Side-chain changes in a minibinder against a DUF6966 domain-containing protein

The target, a DUF6966 domain-containing protein from Cysteiniphilum marinum, was represented by this sequence: MKLNIEQISILESYIHEIIKLLKKYNEYNYLIVFDKAIQSEINIDTISNILSLYWGGMASFNDLILQNNYSMDKEDNNKLSSLRSSIYNICCTLISKS

The starting design was a helical minibinder of 90 residues: PEELHRRILKALKESRNLRFSGRGSDRDFAEVAEELARIARELYAEGLISRERAEDVLSNLRSYARGDREGLERAIRQFVEIAMELFDML

Structure prediction before any mutation:
């Protein structure tokens, strides 16, 4: 399986950013997946594990709202939305070209 | 509208915690569904969502009460959208 190196580098950049955001809000259930993803070379299993977060029903990553004491930050939630979408798209692209 | 927004965020967080804990009982999820139904009715009463939207959410929650577990999942997604819209208003 051949993965595009430039796209992997971009994905790693997004993962580093989303880790910072998830740590800020103590979202450990999603954080552990992203932490694992950057501890070794990103391969098809890594991408599959990330994508599995998007299909989880009531605890789907798509349904996450960042909040502290039932209060939201607009900038942080906009950043989450952007990163979440970018990570999904690049993971799908990587798999489709494999 | 700020109080209703806070109640939505609380219900959404509770549903996520129940799912991740693996220890959420059917009663625990039913309580979340009942709170979401109350919130939907209050949102409509305050003019924050349309009648059609409120009916759609309540229909999903009734479906859940009748045994369609995906009903609650659909309602949760609807409330994520509502929470983001209310947040933009506030």
């Amino acid at each position: 399986m051949k993965l595009n190196i430039e796209q992997i580098s971009i994905l790693e950049s997004y993962i580093h950013e989303i880790i910072k955001l998830l740590k800020k809000y103590n979202e450990y259930n999603y954080l552990i997946v992203f932490d694992k993803a950057i501890q070794s070379e990103i391969n098809i299993d890594t991408i599959s594990n990330i994508l599995s977060l998007y299909w989880g029903g009531m605890a789907s990553f798509n349904d996450l709202i960042l909040q502290n004491n039932y209060s939201m930050d607009k900038e942080d939630n906009n950043k989450l939305s952007s990163l979440r979408s970018s990570i999904y798209n690049i993971c799908c692209t990587l798999i489709s070209k494999s | 509208p700020e109080e209703l927004h806070r109640r939505i965020l609380k219900a959404l967080k509770e549903s996520r915690n129940l799912r991740f804990s693996g220890r959420g009982s059917d009663r625990d999820f039913a309580e979340v569904a009942e709170e979401l139904a109350r919130i939907a009715r209050e949102l409509y009463a305050e003019g924050l969502i349309s009648r059609e939207r409120a009916e759609d959410v309540l229909s999903n929650l009734r479906s859940y009460a009748r045994g369609d577990r995906e009903g609650l999942e659909r309602a949760i997604r609807q409330f994520v959208e509502i929470a983001m819209e209310l947040f933009d208003m506030l």

The site consisted largely of target loop residues between G57 and D73, bordered by E27, N29 and Y30 and by helical residues such as K74 and N77. The binder met it mainly with helices 1 and 4. All structures and binding outcomes described here were computed, not measured. Each mutant was made from, and compared with, the best design up to that point, called the parent sequence.

The first mutant changed R to I at position 6, M to Q at position 84 and D to S at position 88. In helix 1, R6 had rested on target Y70; in helix 4, M84 had lain against target I65 and M72, and D88 had grazed target K74. The mutant came out far behind in the prediction. It could not be placed reliably on the target, so no contacts showed which mutation was responsible.

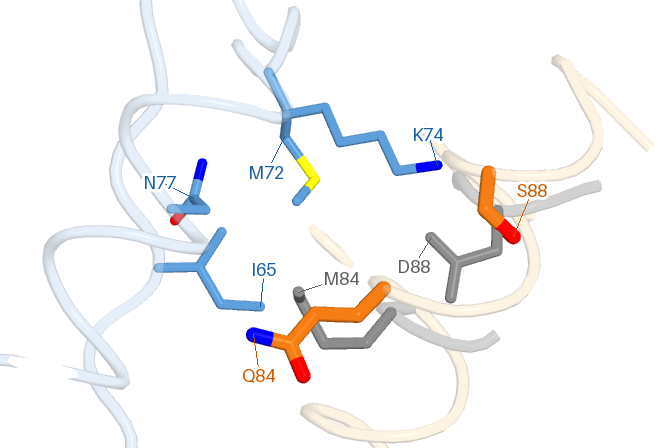
M to Q at position 84 and D to S at position 88, with old side chains gray, new ones orange, and target I65, M72, K74 and N77 blue. Throughout, dashed lines are the polar contacts of just the one model drawn; the discussion ignores those that don't recur across predictions.

A mutation of S to H at position 15 altered a helix 1 residue with no lasting target contact. Binding was predicted to be weaker. The histidine made no lasting contact either, but binder F29 and L72 both lost touch with target M58, suggesting that the larger side chain disturbed the interface indirectly.

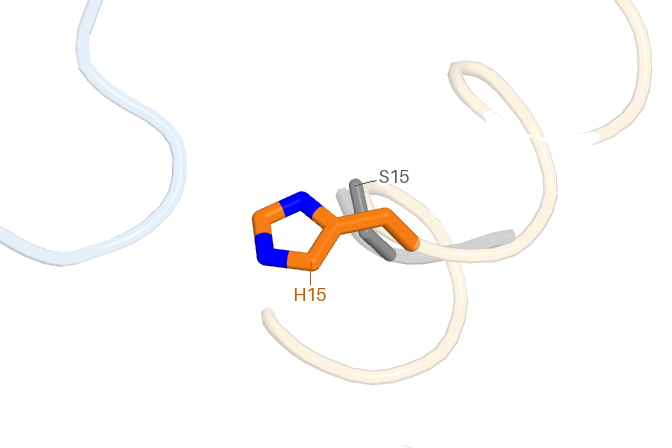
S to H at position 15, with no target residue near enough to be drawn.

Next, R to E at position 6 was paired with E to Y at position 73, in helix 4. The arginine had contacted target Y70, and the glutamate target G57 and M58. By the model, this mutant was far less likely to bind. No dependable complex emerged, and either the charge reversal or the bulky ring could have been the cause.

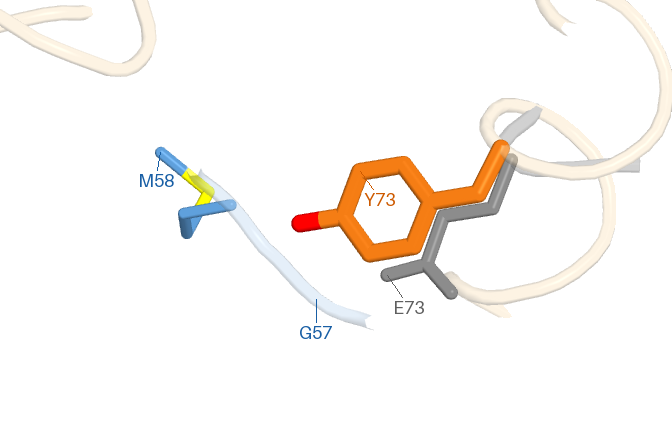
E to Y at position 73, beside target G57 and M58.

Another mutant changed L to F at both positions 9 and 72. Binder L9 had sat among target I65, Y70 and M72, with a backbone hydrogen bond to target Q67, while binder L72 had touched target M58. Predicted binding was much weaker. The model found no convincing arrangement, perhaps because one or both sites lacked room for an aromatic ring.

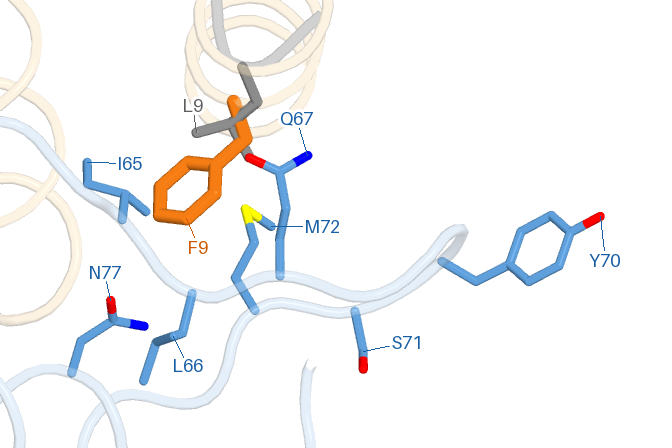
L to F at position 9, among target I65, Q67, Y70 and M72.

Changing F to A at position 87 removed a ring near the end of helix 4 that had lain across target M72, D73 and K74. The mutant came out about level in the prediction and was not kept. Alanine still reached target M72 and K74, and binder M84 gained contact with target N77, so the ring appeared dispensable.

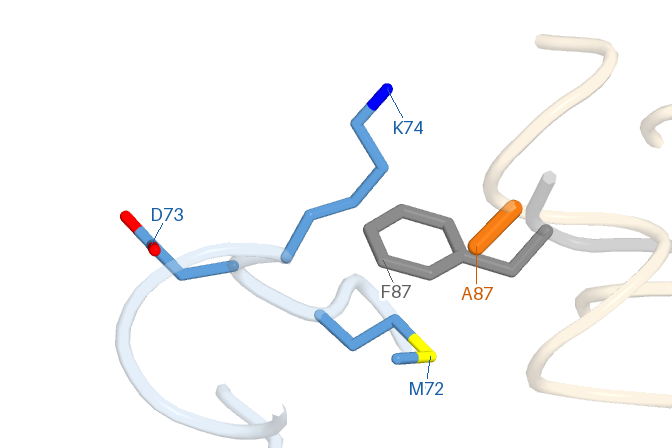
F to A at position 87, beside target M72, D73 and K74.

The next mutant combined L to Q at position 12, E to V at position 73 and F to V at position 87. L12 had only brushed target I65, E73 had met target G57 and M58, and F87 had covered target M72 to K74. Predicted binding was essentially unchanged, and the parent sequence stayed. The glutamine hydrogen-bonded to target Q67 and the backbone of target D63, while the valines preserved most of the old contacts. The new bonds may only have repaid the cost of taking polar groups out of water.

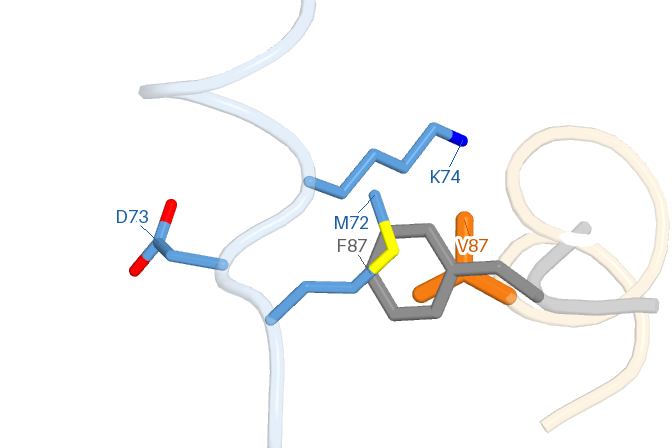
F to V at position 87, beside target M72, D73 and K74.

R to Q at position 16 was then tried with D to R at position 26. In helix 1, R16 had formed a salt bridge with target E27 and leaned on target Y30 and L64; D26, in helix 2, had no persistent target contact. The mutant was predicted to bind far more tightly and became the parent sequence. Q16 hydrogen-bonded to target Y30 and the backbone of target A59 and S60. Binder K13 took over the salt bridge to target E27, and binder R19 gained a hydrogen bond to the backbone of target M58. A shorter, neutral amide plausibly fitted beside this loop better than arginine, although an indirect contribution from position 26 could not be excluded.

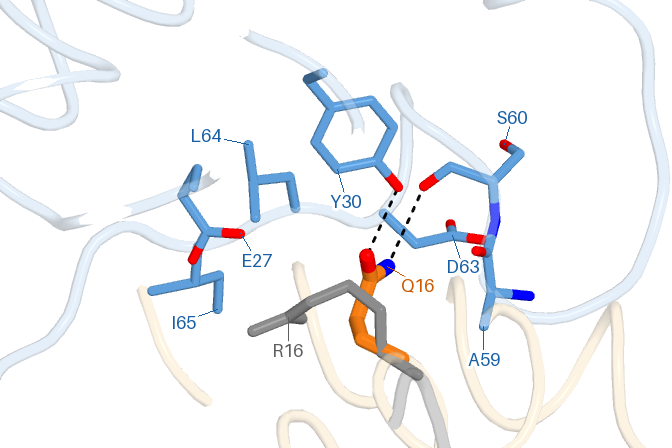
R to Q at position 16, among target E27, Y30, A59, S60 and L64.

A lone mutation of R to T at position 6 shortened the side chain lying on target Y70. It came out behind in the prediction. Threonine scarcely reached the tyrosine, suggesting that arginine's length and flat, charged tip suited the aromatic ring. That loss may also have contributed to the earlier results with isoleucine and glutamate here.

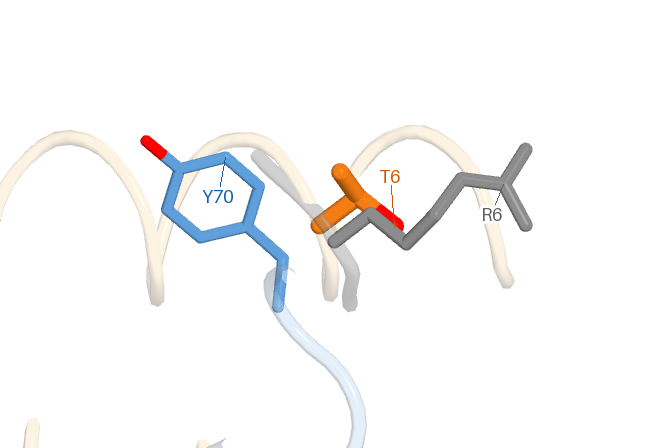
R to T at position 6, beside target Y70.

F to M at position 87 replaced the ring that spanned target M72, D73 and K74. The model made this mutant more likely to bind, and the mutation was carried forward. Methionine retained target M72 and K74, while binder M84 lost contact with target M72. A flexible nonpolar chain may have fitted better than a rigid ring or a short alanine, but the contacts alone did not explain the gain.

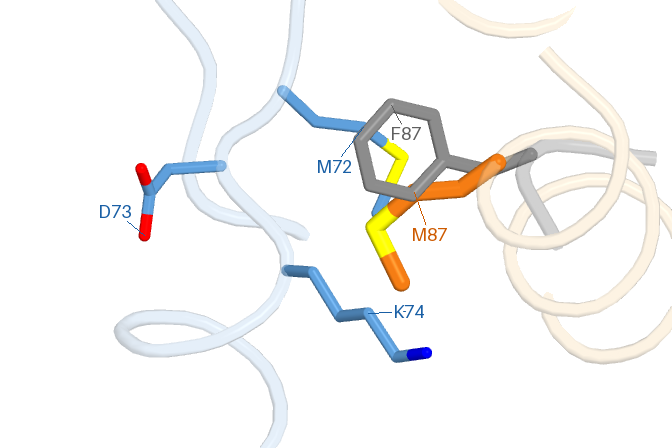
F to M at position 87, beside target M72, D73 and K74.

In helix 4, A to D at position 83 changed a residue in marginal contact with target I65 and M72. The mutant was predicted to bind far more weakly. No reliable placement was found, probably because a carboxylate is costly to bury beside nonpolar side chains that offer it no partner.

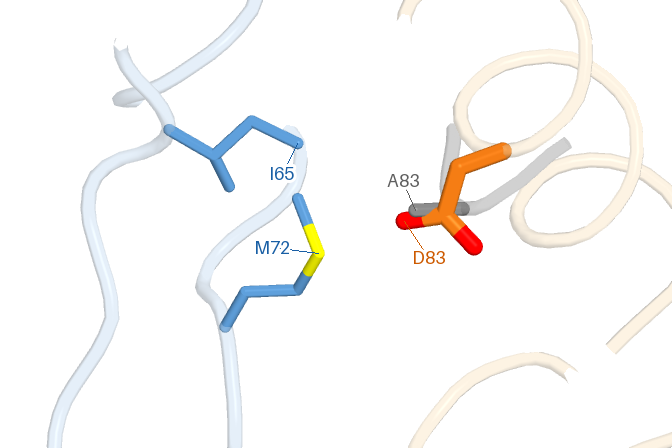
A to D at position 83, beside target I65 and M72.

Helix 4 then received L to V at position 72, M to L at position 84 and M to W at position 87. Binder L72 had touched target M58, M84 target N77, and M87 target M72 and K74. The combination fell far behind in the prediction. Valine kept its contact, leucine only skimmed target M72, and tryptophan spread over target M72 to K74. Binder Q16 exchanged its hydrogen bonds to target Y30, A59 and S60 for bonding to target E27. The altered shapes may have shifted the binder, but no single mutation could be blamed.

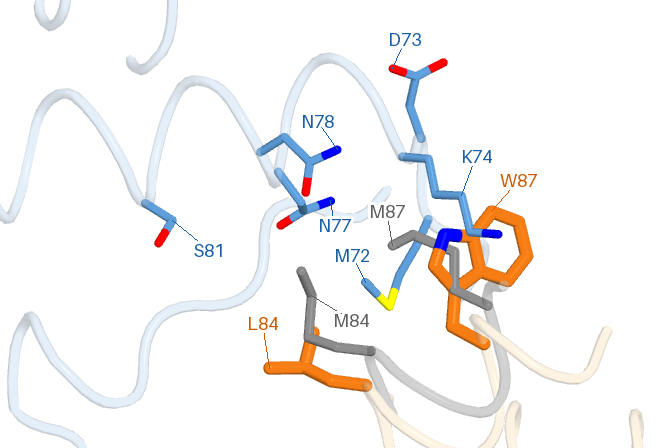
M to W at position 87 and M to L at position 84, near target M72, D73, K74 and N77.

In helix 1, R to M at position 19 accompanied F to T at position 20. R19 had bonded to the backbone of target M58 and touched target A59, while F20 had rested on target N29 and Y30. By the model, this mutant was less likely to bind. Methionine lay against target M58 and A59, but threonine hardly reached target N29, and binder Q16 again turned to target E27. Loss of the broad aromatic contact was a plausible cause.

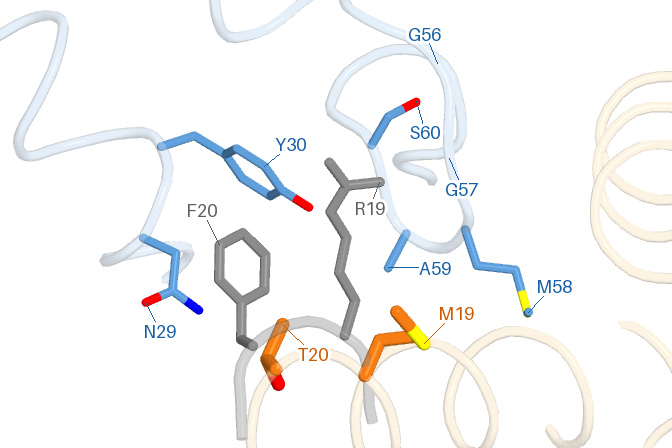
R to M at position 19 and F to T at position 20, near target N29, Y30, M58 and A59.

A further mutant changed R to A at position 19, E to V at position 73 and R to S at position 77. R19 had bonded to the target backbone at M58, E73 had bonded to it at G57 while touching target M58, and R77 had formed a salt bridge with target D63. The mutant came out ahead in the prediction and became the parent sequence. Alanine contacted target M58, valine lay on target G57 and M58, and serine hydrogen-bonded to target D63. Small nonpolar side chains may have suited the surface around target M58, though valine had brought no gain in an earlier combination. Binder Q16 switched to target E27 here too, so that switch alone was unlikely to explain the preceding setbacks.

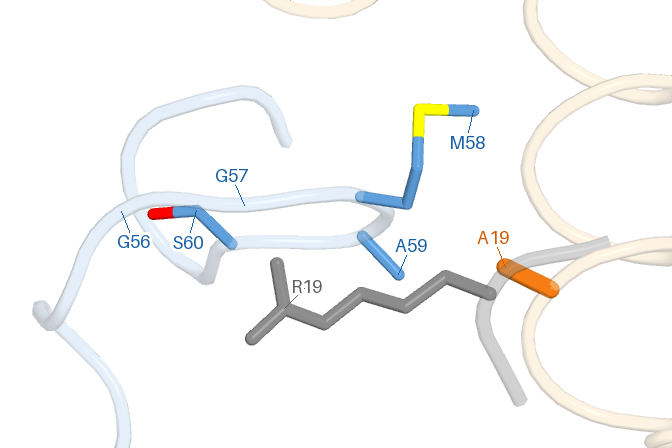
R to A at position 19, beside target G57, M58, A59 and S60.

L to F at position 9 was next combined with K to R at position 13. L9 had nestled among target I65, Y70, S71 and M72, and K13 had paired with target E27 and touched target Q67. Binding was predicted to be far weaker, and the model settled on no trustworthy complex. Both mutants with phenylalanine at position 9 had fared this way, which pointed to crowding there, although that mutation was never tested alone.

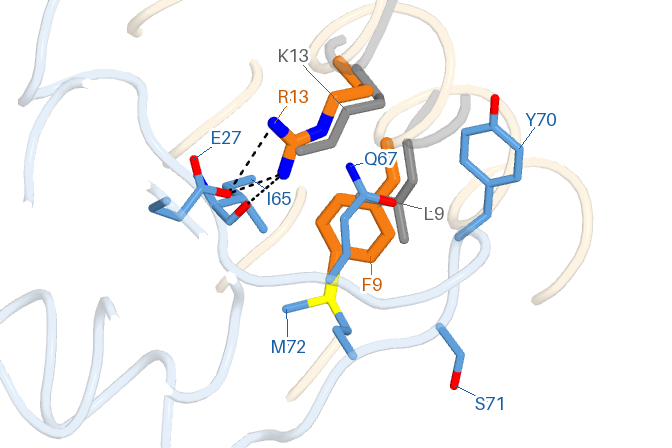
L to F at position 9 and K to R at position 13, near target E27, I65, Q67, Y70 and M72.

Another mutant carried L to H at position 12, M to K at position 84 and M to V at position 87. L12 had grazed target I65, both methionines had touched target N77, and M87 had also reached target M72 and K74. The prediction was about even, leaving the parent sequence in place. Histidine contacted target I65 and bonded to the backbone of target D63, whereas lysine sat near the like charge of target R84 and valine kept only target M72. Gains and losses may have cancelled.

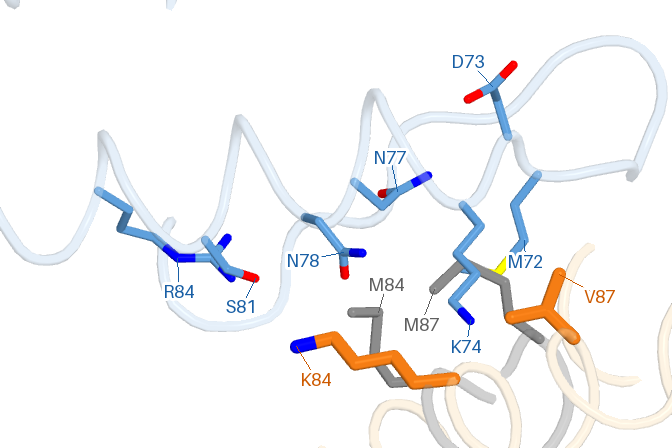
M to V at position 87 and M to K at position 84, near target M72, K74, N77 and R84.

S to R at position 77 restored the original residue where serine had hydrogen-bonded to target D63. The mutant was about as likely to bind, by the model, and serine was retained. The salt bridge returned without evident benefit, implying that the earlier gain owed more to positions 19 and 73, singly or together.

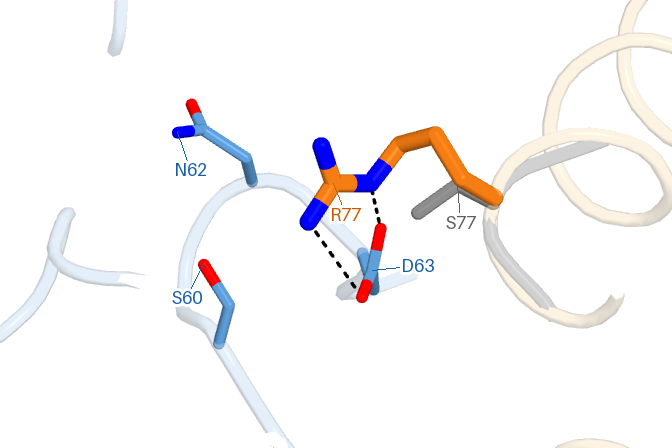
S to R at position 77, beside target S60, N62 and D63.

K to F at position 10 was tried with V to D at position 73 and M to E at position 84. The lysine had touched target Y70, the valine target G57 and M58, and the methionine target N77. This mutant was predicted to bind more weakly. Phenylalanine kept the tyrosine contact, but aspartate lost target M58, and glutamate made only glancing contact with target M72 and R84. Trading nonpolar contacts for carboxylates was a likely cost, though the effects were not separated.

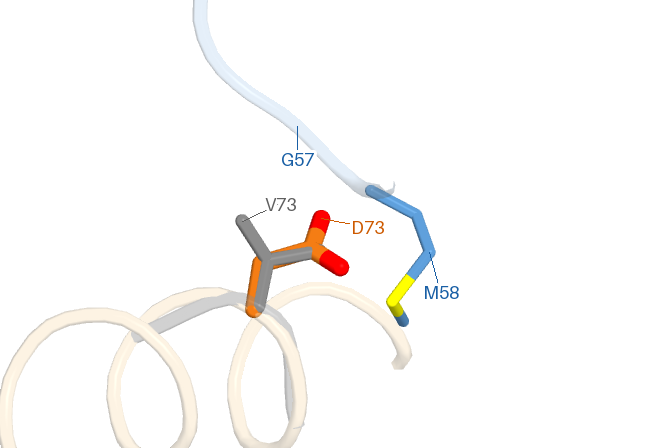
V to D at position 73, beside target G57 and M58.

L to I at position 12 was paired with M to N at position 87. The leucine had brushed target I65, and the methionine had met target M72, K74 and N77. Predicted binding hardly moved, and neither mutation was kept. Isoleucine stayed at the fringe of the interface and asparagine touched only target M72, while binder M84 regained that same residue, perhaps in compensation.

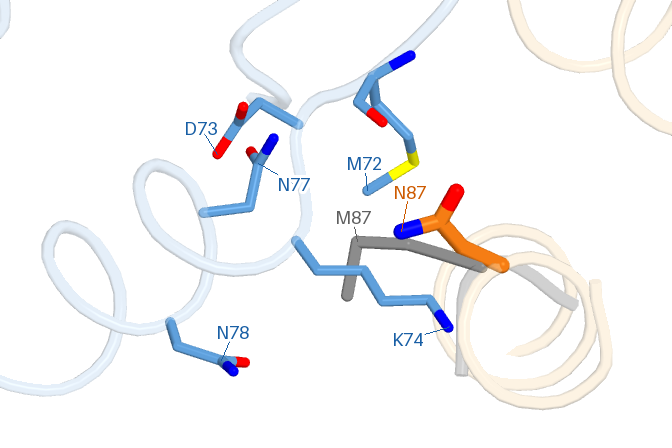
M to N at position 87, near target M72, K74 and N77.

The best design overall was predicted to bind far more tightly than the start, with a confidently modelled interface. It carried Q16, A19, R26, V73, S77 and M87: PEELHRRILKALKESQNLAFSGRGSRRDFAEVAEELARIARELYAEGLISRERAEDVLSNLRSYARGDREGLVRAISQFVEIAMELMDML

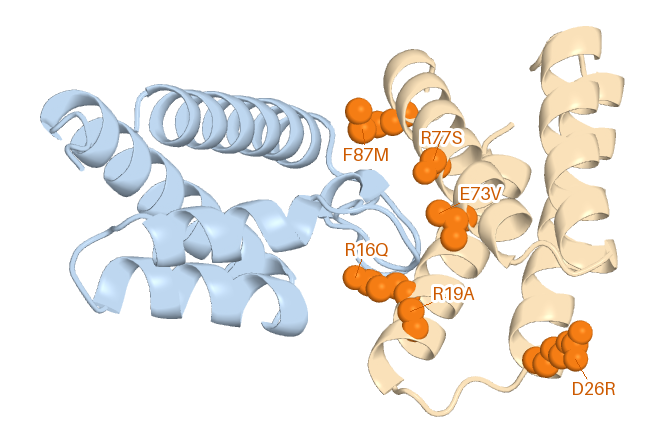
The whole final complex, with the target pale blue, the binder pale orange and side chains that differ from the start as orange spheres.

Along binder helix 1, the predictions favored a long arginine at position 6 against target Y70, leucine at position 9 among target I65, Y70 and M72, and an aromatic ring at position 20 over target N29 and Y30. They also favored K13 and a neutral Q16 facing target E27, the latter tested only together with R26. Around target M58 they preferred nonpolar side chains, with compact A19 and V73 joining binder F29 and L72. On helix 4, V80 lay against target D63 and I65, and either serine or arginine at position 77 served as a polar partner for target D63. Methionine was preferred to phenylalanine at position 87, although smaller residues were tolerated there.

The predictions argued most directly against aspartate at position 83, histidine at position 15 and a short side chain at position 6. On the less certain evidence of combined mutations, they also disfavored phenylalanine at position 9, loss of the ring at position 20, aspartate or tyrosine at position 73, and tryptophan at position 87.